Mutations in an antibody Fv against sporulation protein YabP

Target, YabP from Proteinivoraceae: MSLEKQRENKEHKLVLTNQKKLEITGIEEVDSFNQEEIILVTFDNDLLAIKGEDLNVKNLSTDVGKVSIEGTVYEIIYAADKDSGKKGKGIIGKLFR

Starting Fv: VH: QVQLVQSGAEVKKPGSSVKVSCKASGGRSRPYNISWVRQAPGQGLEWMGWIFSFTGKTNYAQKFQGRVIITADESSNTAYMELNSLKSEDTAVYYCAKIRLISSDDDDPKLAPLFIIWGQGTMVTVSS VL: DIVLTQTPLSLPVSLGDQASISCRSSQSLLDSNANPGFHWYLQKPGQSPKLLIYKVSNRYSGVPDRFSGSGSGTDFTLKISRVEAEDLGVYFCSQSVSTDDVTFGAGTKLELK

Co-folded model of the target and the binder:
């Protein structure tokens, strides 16, 4: 998360506890989900993939942009939206499929 | 600002099929998750199904299972709804809508769609 | 399916009136918490529906504060404190408690007397 917005009031943070409980702030929306993969969109329009087993969204607060996920987390992957914010299709799709 | 622009009105005969397009423009390049909702003349709204455009995963309302096919083309940011075996009661305005997933239950969390941006609608008339 | 029953089906008003629209669910939309997936949409004449209120009481972006939603369980209410001309149209309640069960009420037409 960049600090270029000095008055940024919605940080992007991840807190993973025991590989089982993941709390994330700075999330604009949930793009898609199943028990093996949850795809999130950050406020900066980056994709964030959470891969694992028995994944469930336990809380979603769109007002503050907070998501709570439980399950076994194996991977946390960002796909940057710099160059691909307007063109982030083929390569990002391969990473998350 | 994201806009959803749908294909034009169609007149169809019973037994035929229709395919309505929904193109997202003016927003990000990443494809949007799209739901389809119809409204018969003088009637209320009826949900048909949705697609996660990025993954291609779909879910259809039970009433339309087996007759509706929802697809998406990532490269053109366009979703499609095809309804087969048309009958006169399928005469309606067909809307696409961008969905946002929300939590609908805190104790047994389930994500459910919220329809935040709607296309202009496509009139499909089924008549002999 | 969960059936939503709106009352009244037609609500004639004068500009400046307070308006109240009810929606009843055939099944409780309660989980153990207060904010089920119950929403309100407004369809103005000749337009597509637009989201107004989500999760019972949350106003969507750009919705004036004269709109308020309330309710729990099976009984939900939309109130407009002072009806303006741009508020005229058909109001639909909706539930989306899961990804495969989305239903709408039949609509309440808010119209001038």
């Amino acid at each position: 998360m960049s600090l270029e917005k000095q008055r940024e009031n919605k940080e992007h943070k991840l807190v993973l506890t025991n590989q089982k409980k993941l709390e994330i702030t700075g999330i604009e929306e949930v793009d898609s989900f199943n028990q093996e993969e949850i795809i999130l969109v950050t406020f900066d329009n980056d994709l964030l993939a959470i891969k694992g087993e028995d994944l469930n969204v336990k809380n979603l607060s769109t007002d503050v942009g907070k998501v709570s996920i439980e399950g076994t987390v194996y991977e946390i992957i960002y796909a940057a939206d710099k160059d691909s914010g307007k063109k982030g299709k083929g390569i990002i799709g391969k990473l998350f499929r | 600002q994201v806009q959803l622009v749908q294909s034009g009105a169609e007149v169809k005969k019973p037994g035929s099929s229709v395919k309505v397009s929904c193109k997202a423009s003016g927003g990000r390049s990443r494809p949007y998750n799209i739901s389809w909702v119809r409204q018969a003349p003088g009637q209320g709204l009826e949900w048909m199904g949705w697609i996660f455009s990025f993954t291609g995963k779909t879910n259809y309302a039970q009433k339309f299972q087996g007759r509706v096919i929802i697809t998406a083309d990532e490269s053109s940011n366009t979703a499609y709804m095809e309804l087969n075996s048309l009958k006169s009661e399928d005469t309606a305005v067909y809307y696409c809508a961008k969905i946002r997933l929300i939590s609908s239950d805190d104790d047994d969390p389930k994500l459910a769609p919220l329809f935040i941006i709607w296309g202009q609608g496509t009139m499909v008339t089924v008549s002999s | 399916d969960i059936v939503l029953t709106q009352t009244p089906l037609s609500l004639p008003v004068s500009l400046g009136d307070q308006a109240s629209i009810s929606c009843r669910s055939s099944q409780s939309l309660l989980d153990s918490n207060a904010n089920p997936g119950f929403h309100w949409y407004l369809q103005k004449p000749g337009q597509s529906p637009k989201l107004l209120i989500y999760k019972v009481s949350n106003r969507y972006s750009g919705v004036p504060d004269r709109f308020s939603g309330s309710g729990s369980g099976t009984d939900f209410t939309l109130k407009i404190s002072r009806v303006e001309a741009e508020d005229l149209g058909v109001y639909f309640c909706s539930q989306s408690v899961s990804t495969d069960d989305v239903t709408f009420g039949a609509g309440t037409k808010l119209e001038l007397k």

Binder residues are marked HC (heavy chain) or LC (light chain) and numbered sequentially along each chain; unmarked residues belong to the target. All structures and binding effects are computed, not measured, and may be mistaken.

The site is mostly strand, mixing nonpolar residues (V30, F33, I39, L47, V57) with acidic ones (E28, E29, D31, D81). At the start, HC R28, HC R30 and HC R100 form salt bridges with E29, D81 and E28, respectively. HC F52, HC L101, HC L111 and LC T99 gather around F33.

Mutant 1. HC F54→Y with HC A112→G and LC D100→N, compared with the starting design, is predicted to roughly preserve affinity. The CDR-H2 tyrosine keeps the phenylalanine's contacts with L47, I92 and F96 but loses I39, while HC F52 gains D31. The other two positions make no steady contact before or after. The starting design remains the running best.

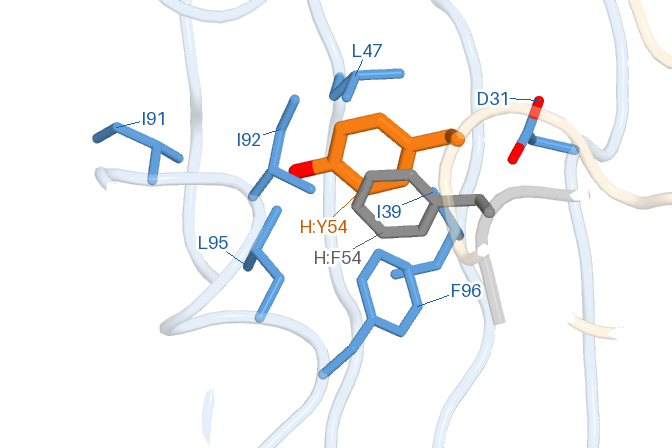
HC F54→Y near I39, L47, I92 and F96, with the old side chain gray, the new one orange and target residues blue. Here and below, any dashes link polar atoms that lie close in one sampled model; some don't hold up in repeat predictions, and the text doesn't count them.

Mutant 2. With HC I102→M and HC P109→D, modelled binding is about the same. In CDR-H3, the methionine only grazes L60, as the isoleucine does. The aspartate rests against K58 like the proline, without forming a salt bridge. Neither is kept.

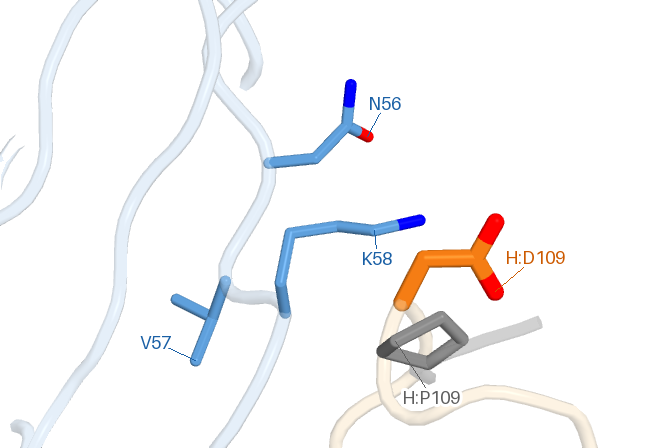
HC P109→D beside N56, V57 and K58.

Mutant 3. HC S29→Y points to a possible affinity loss. The CDR-H1 serine has no steady contact, and the mutant cannot be placed reliably on the target. A bulky ring may fit poorly here, but the contacts offer no explanation. Serine stays.

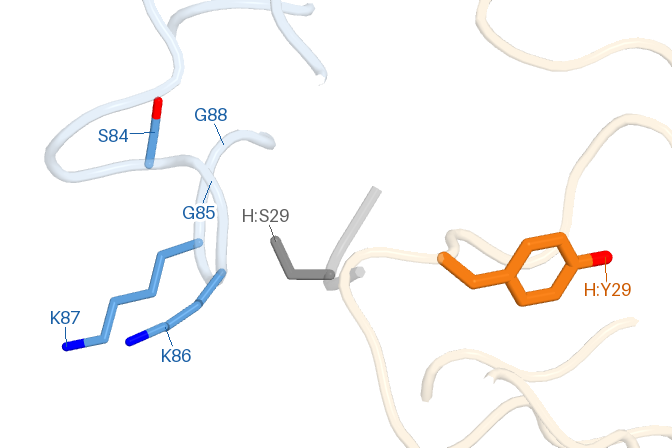
HC S29→Y laid onto the earlier design's pose, near S84 through G88.

Mutant 4. Against the running best, HC N33→S keeps predicted affinity near baseline. The CDR-H1 asparagine hydrogen-bonds to the D31 backbone, which the shorter serine hardly reaches. HC F54 gains contact with D31, while HC F52 loses F33 and HC R100 loses its E28 salt bridge, all with little net effect. The mutation is not kept.

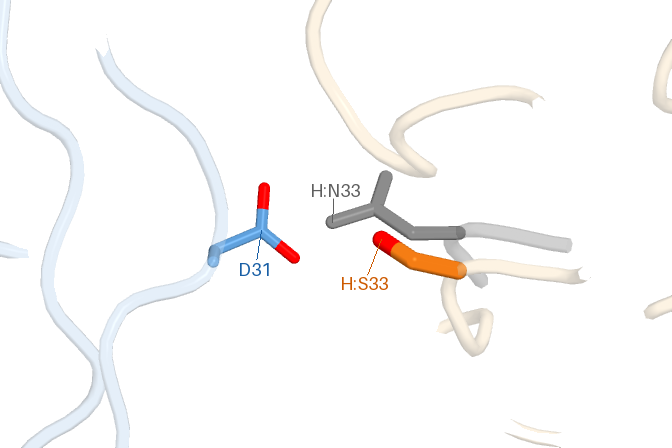
HC N33→S beside D31.

Mutant 5. Here HC N33→Y, HC L101→R and HC S103→E lower computed binding. No dependable bound structure emerges. The original residues bond to the D31 backbone, pack against V30 and F33, and brush L60, respectively. Charges beside nonpolar residues are a plausible cause, as is the tyrosine's bulk. All three are discarded.

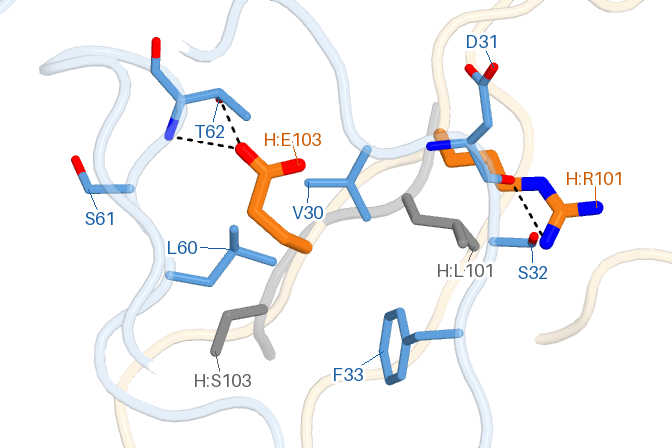
HC L101→R and HC S103→E near V30, F33 and L60.

Mutant 6. The predicted consequence of HC N33→S with HC K57→E is strengthened binding. This time the serine retains the D31 backbone hydrogen bond. In CDR-H2, the lysine skims F33, and the glutamate skims both F33 and N34. Since the serine alone is neutral, the glutamate probably makes the difference, though such light contacts do not show how. This becomes the running best.

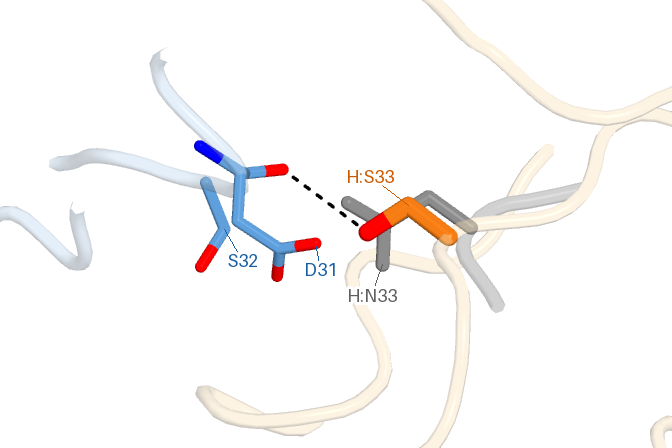
HC N33→S beside D31 and S32.

Mutant 7. HC T55→L, compared with the running best, is predicted to enhance affinity greatly. The CDR-H2 threonine only brushes S32, N34, E37 and R97, whereas leucine packs against S32, F33, E37 and I39. The larger nonpolar side chain likely fills a loosely occupied space, outweighing the lost salt bridge between HC R28 and E29. It is carried forward.

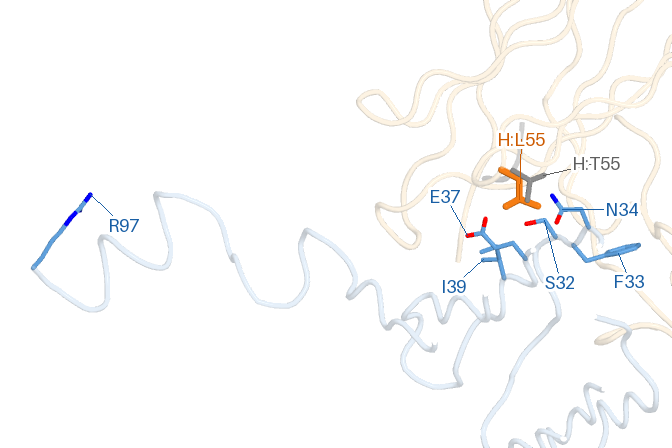
HC T55→L among S32, F33, N34, E37 and I39.

Mutant 8. With HC R30→L and HC R100→Y, modelled binding is far worse. The CDR-H1 leucine keeps L47 and touches D81 but lacks the arginine's hydrogen bond to the A80 backbone. The CDR-H3 tyrosine lies against E29, giving up both the salt bridge and the backbone hydrogen bond to E28. Removing two cationic hydrogen-bond donors probably suits this acidic surface poorly. Both arginines stay.

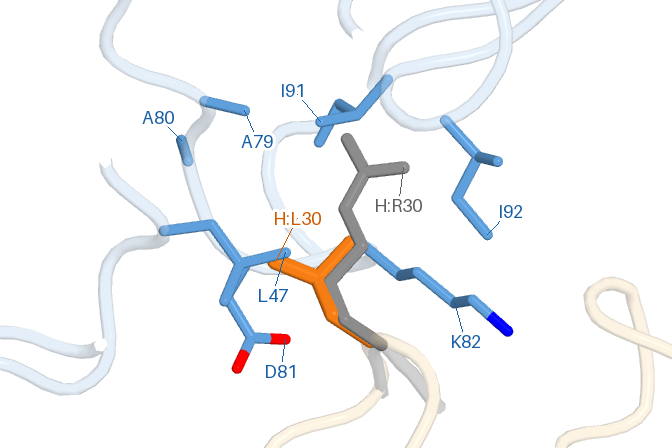
HC R30→L near L47, A80 and D81, with the old binder laid onto the new pose.

Mutant 9. HC F54→Y, HC S103→M and HC D108→N together point to a possible affinity gain. In CDR-H3, the serine contacts only L60, while methionine extends along V57, K58, N59 and L60. The asparagine gives up the aspartate's K58 salt bridge, and the tyrosine covers I39 and L47 as phenylalanine does. The methionine's wider packing is the likeliest contributor, although it is not tested alone. All three join the running best.

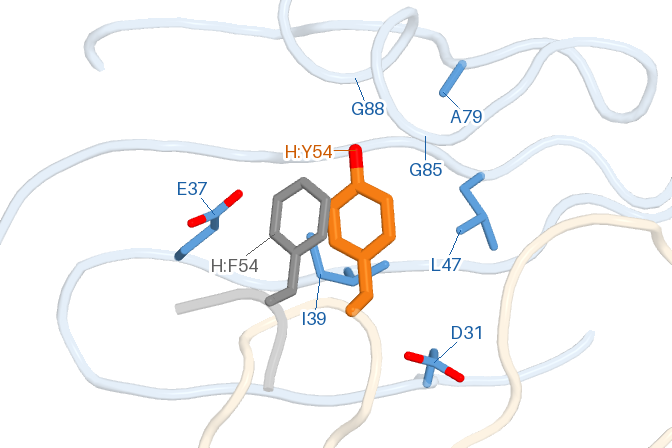
HC F54→Y near I39 and L47.

Mutant 10. Against the running best, HC F52→H with LC Y54→Q lowers predicted affinity. The more polar histidine still meets S32 and F33, but the framework glutamine loses the tyrosine's packing and backbone hydrogen bond with L3. The Fv shifts, and CDR-H1 loses hydrogen bonds to A80 and D81. New contacts with E29, D31 and V41 apparently do not compensate. Neither mutation is kept.

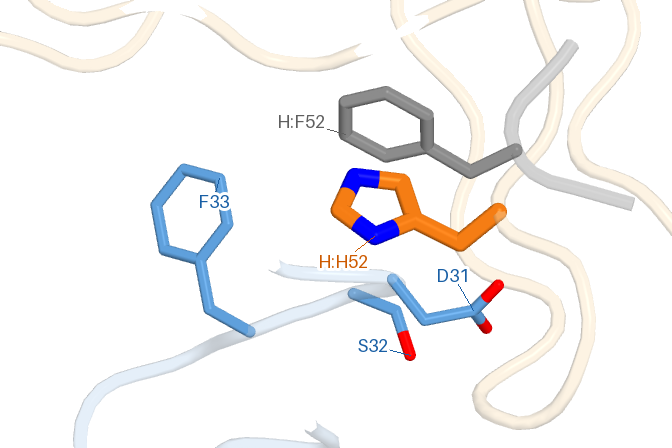
HC F52→H beside D31, S32 and F33.

Mutant 11. Here HC L55→T and LC Y60→F lower computed binding. Threonine loosens the leucine's packing to slight contact with S32, E37 and I39, consistent with mutant 7. The CDR-L2 phenylalanine loses the tyrosine's contact with E4, which may also matter. HC R28 trades N45 for E29, and HC R100 loses its E28 backbone bond. Both mutations are dropped.

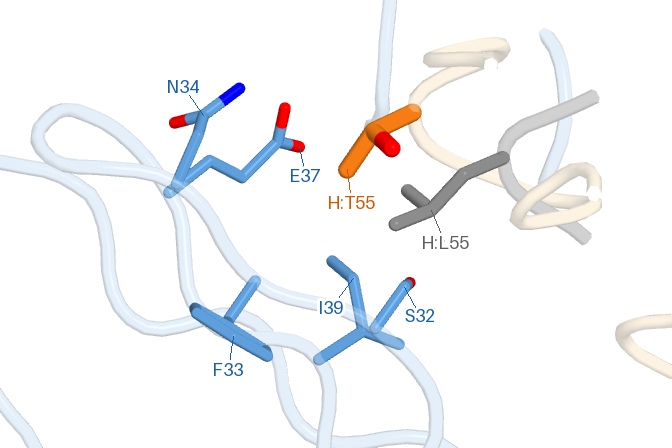
HC L55→T among S32, F33, E37 and I39.

Mutant 12. The predicted consequence of HC S29→T with HC F52→L is weakened binding. The serine by now hydrogen-bonds to the D81 backbone; threonine still bonds to D81, but without those backbone links. HC R30 exchanges its A80 bond for one to N45. Leucine keeps S32 and F33, though perhaps less snugly than an aromatic ring. The running best is unchanged.

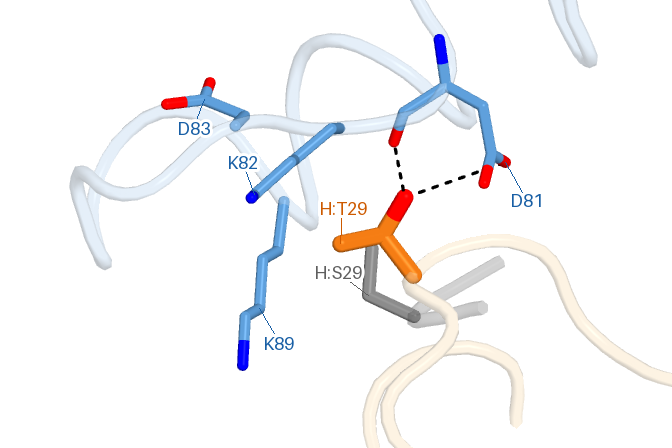
HC S29→T near D81, K82 and D83, with the old binder laid onto the new pose.

Mutant 13. HC P113→I, compared with the running best, is predicted to leave affinity about the same. Neither residue at this CDR-H3 position steadily contacts the target, which probably explains the tolerance. Proline stays.

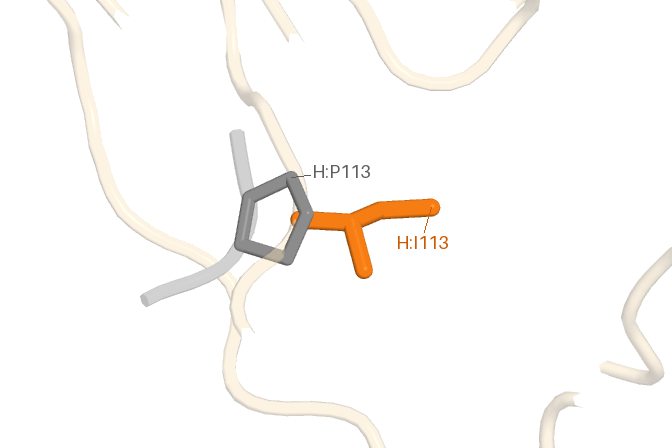
HC P113→I, with no target residue close enough to draw.

Mutant 14. With HC S29→K, LC N58→M and LC T99→M, modelled binding is better. The lysine keeps a main-chain hydrogen bond to D81 and adds packing against K82. Its flexible, positive side chain may suit the acidic D81 and D83, although no salt bridge appears. LC M99 in CDR-L3 contacts F33 as the threonine does, and LC position 58 stays clear of the target. The three are carried forward, their separate shares unknown.

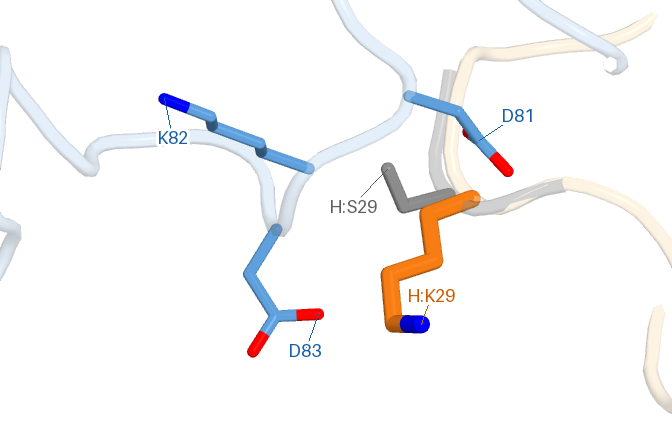
HC S29→K beside D81, K82 and D83.

Mutant 15. HC K29→D, LC M58→N and LC M99→T point to a possible affinity loss. The aspartate loses the lysine's contacts and puts a negative charge near D81, where repulsion is likely. HC M103 also loses K58. The LC reversions leave their own contacts unchanged but cannot be excluded as causes. None is kept.

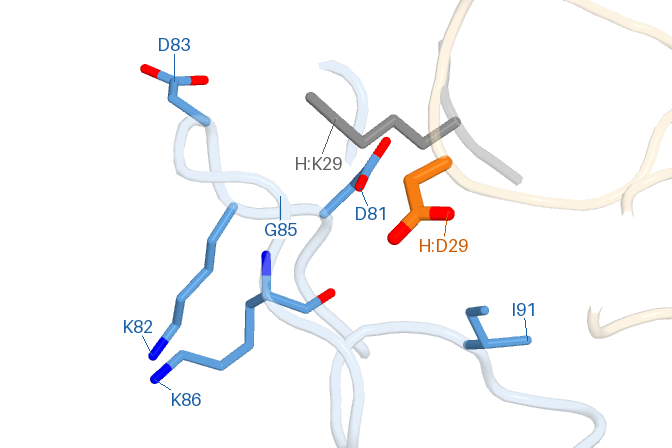
HC K29→D near D81, K82 and D83.

Mutant 16. Against the running best, HC R100→K with HC L101→R sharply lowers predicted affinity. Despite keeping the charge, lysine holds none of the arginine's contacts with E28 and E29. The new arginine only skirts V30 through F33, where leucine packs against both nonpolar side chains. The Fv shifts, losing contacts with D31, F33 and N34 while gaining others with D81 and V57. Both a polar anchor and nonpolar packing appear disrupted, and both mutations are discarded.

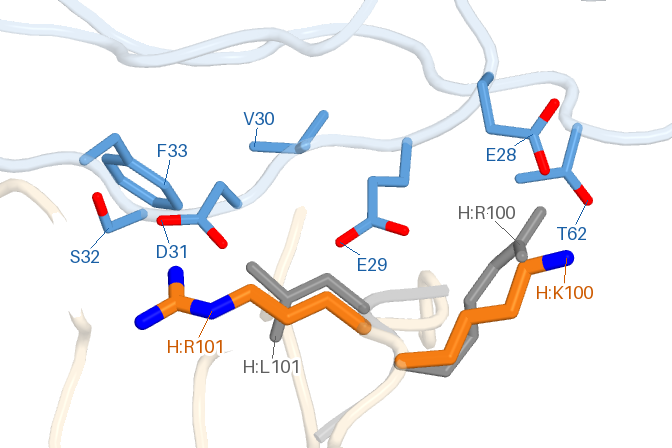
HC R100→K and HC L101→R near E28, E29, V30 and F33.

The overall best is mutant 14, with a confidently modelled interface and far better predicted binding than the start. It carries HC S29→K, HC N33→S, HC F54→Y, HC T55→L, HC K57→E, HC S103→M, HC D108→N, LC N58→M and LC T99→M.

Final Fv: VH: QVQLVQSGAEVKKPGSSVKVSCKASGGRKRPYSISWVRQAPGQGLEWMGWIFSYLGETNYAQKFQGRVIITADESSNTAYMELNSLKSEDTAVYYCAKIRLIMSDDDNPKLAPLFIIWGQGTMVTVSS VL: DIVLTQTPLSLPVSLGDQASISCRSSQSLLDSNANPGFHWYLQKPGQSPKLLIYKVSMRYSGVPDRFSGSGSGTDFTLKISRVEAEDLGVYFCSQSVSMDDVTFGAGTKLELK

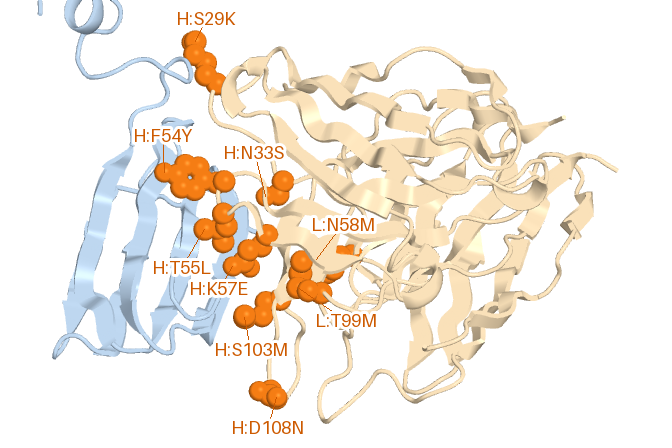
The final complex, with the target pale blue, the binder pale orange and side chains that differ from the start as orange spheres.

The predictions favor nonpolar packing around F33, flanked by polar anchors. The clearest preference is leucine over threonine at HC 55, against F33 and I39. With evidence mostly from combined mutations, they also favor phenylalanine at HC 52, leucine at HC 101, methionine at HC 103 along V57 to L60, and either phenylalanine or tyrosine at HC 54. On the polar side, they favor arginine at HC 100 for E28, arginine at HC 30 and lysine at HC 29 for the A80 to K82 loop, and serine at HC 33 paired with glutamate at HC 57, near D31 and N34. They disfavor tyrosine or aspartate at HC 29, arginine at HC 101, and replacing the HC 30 and HC 100 arginines.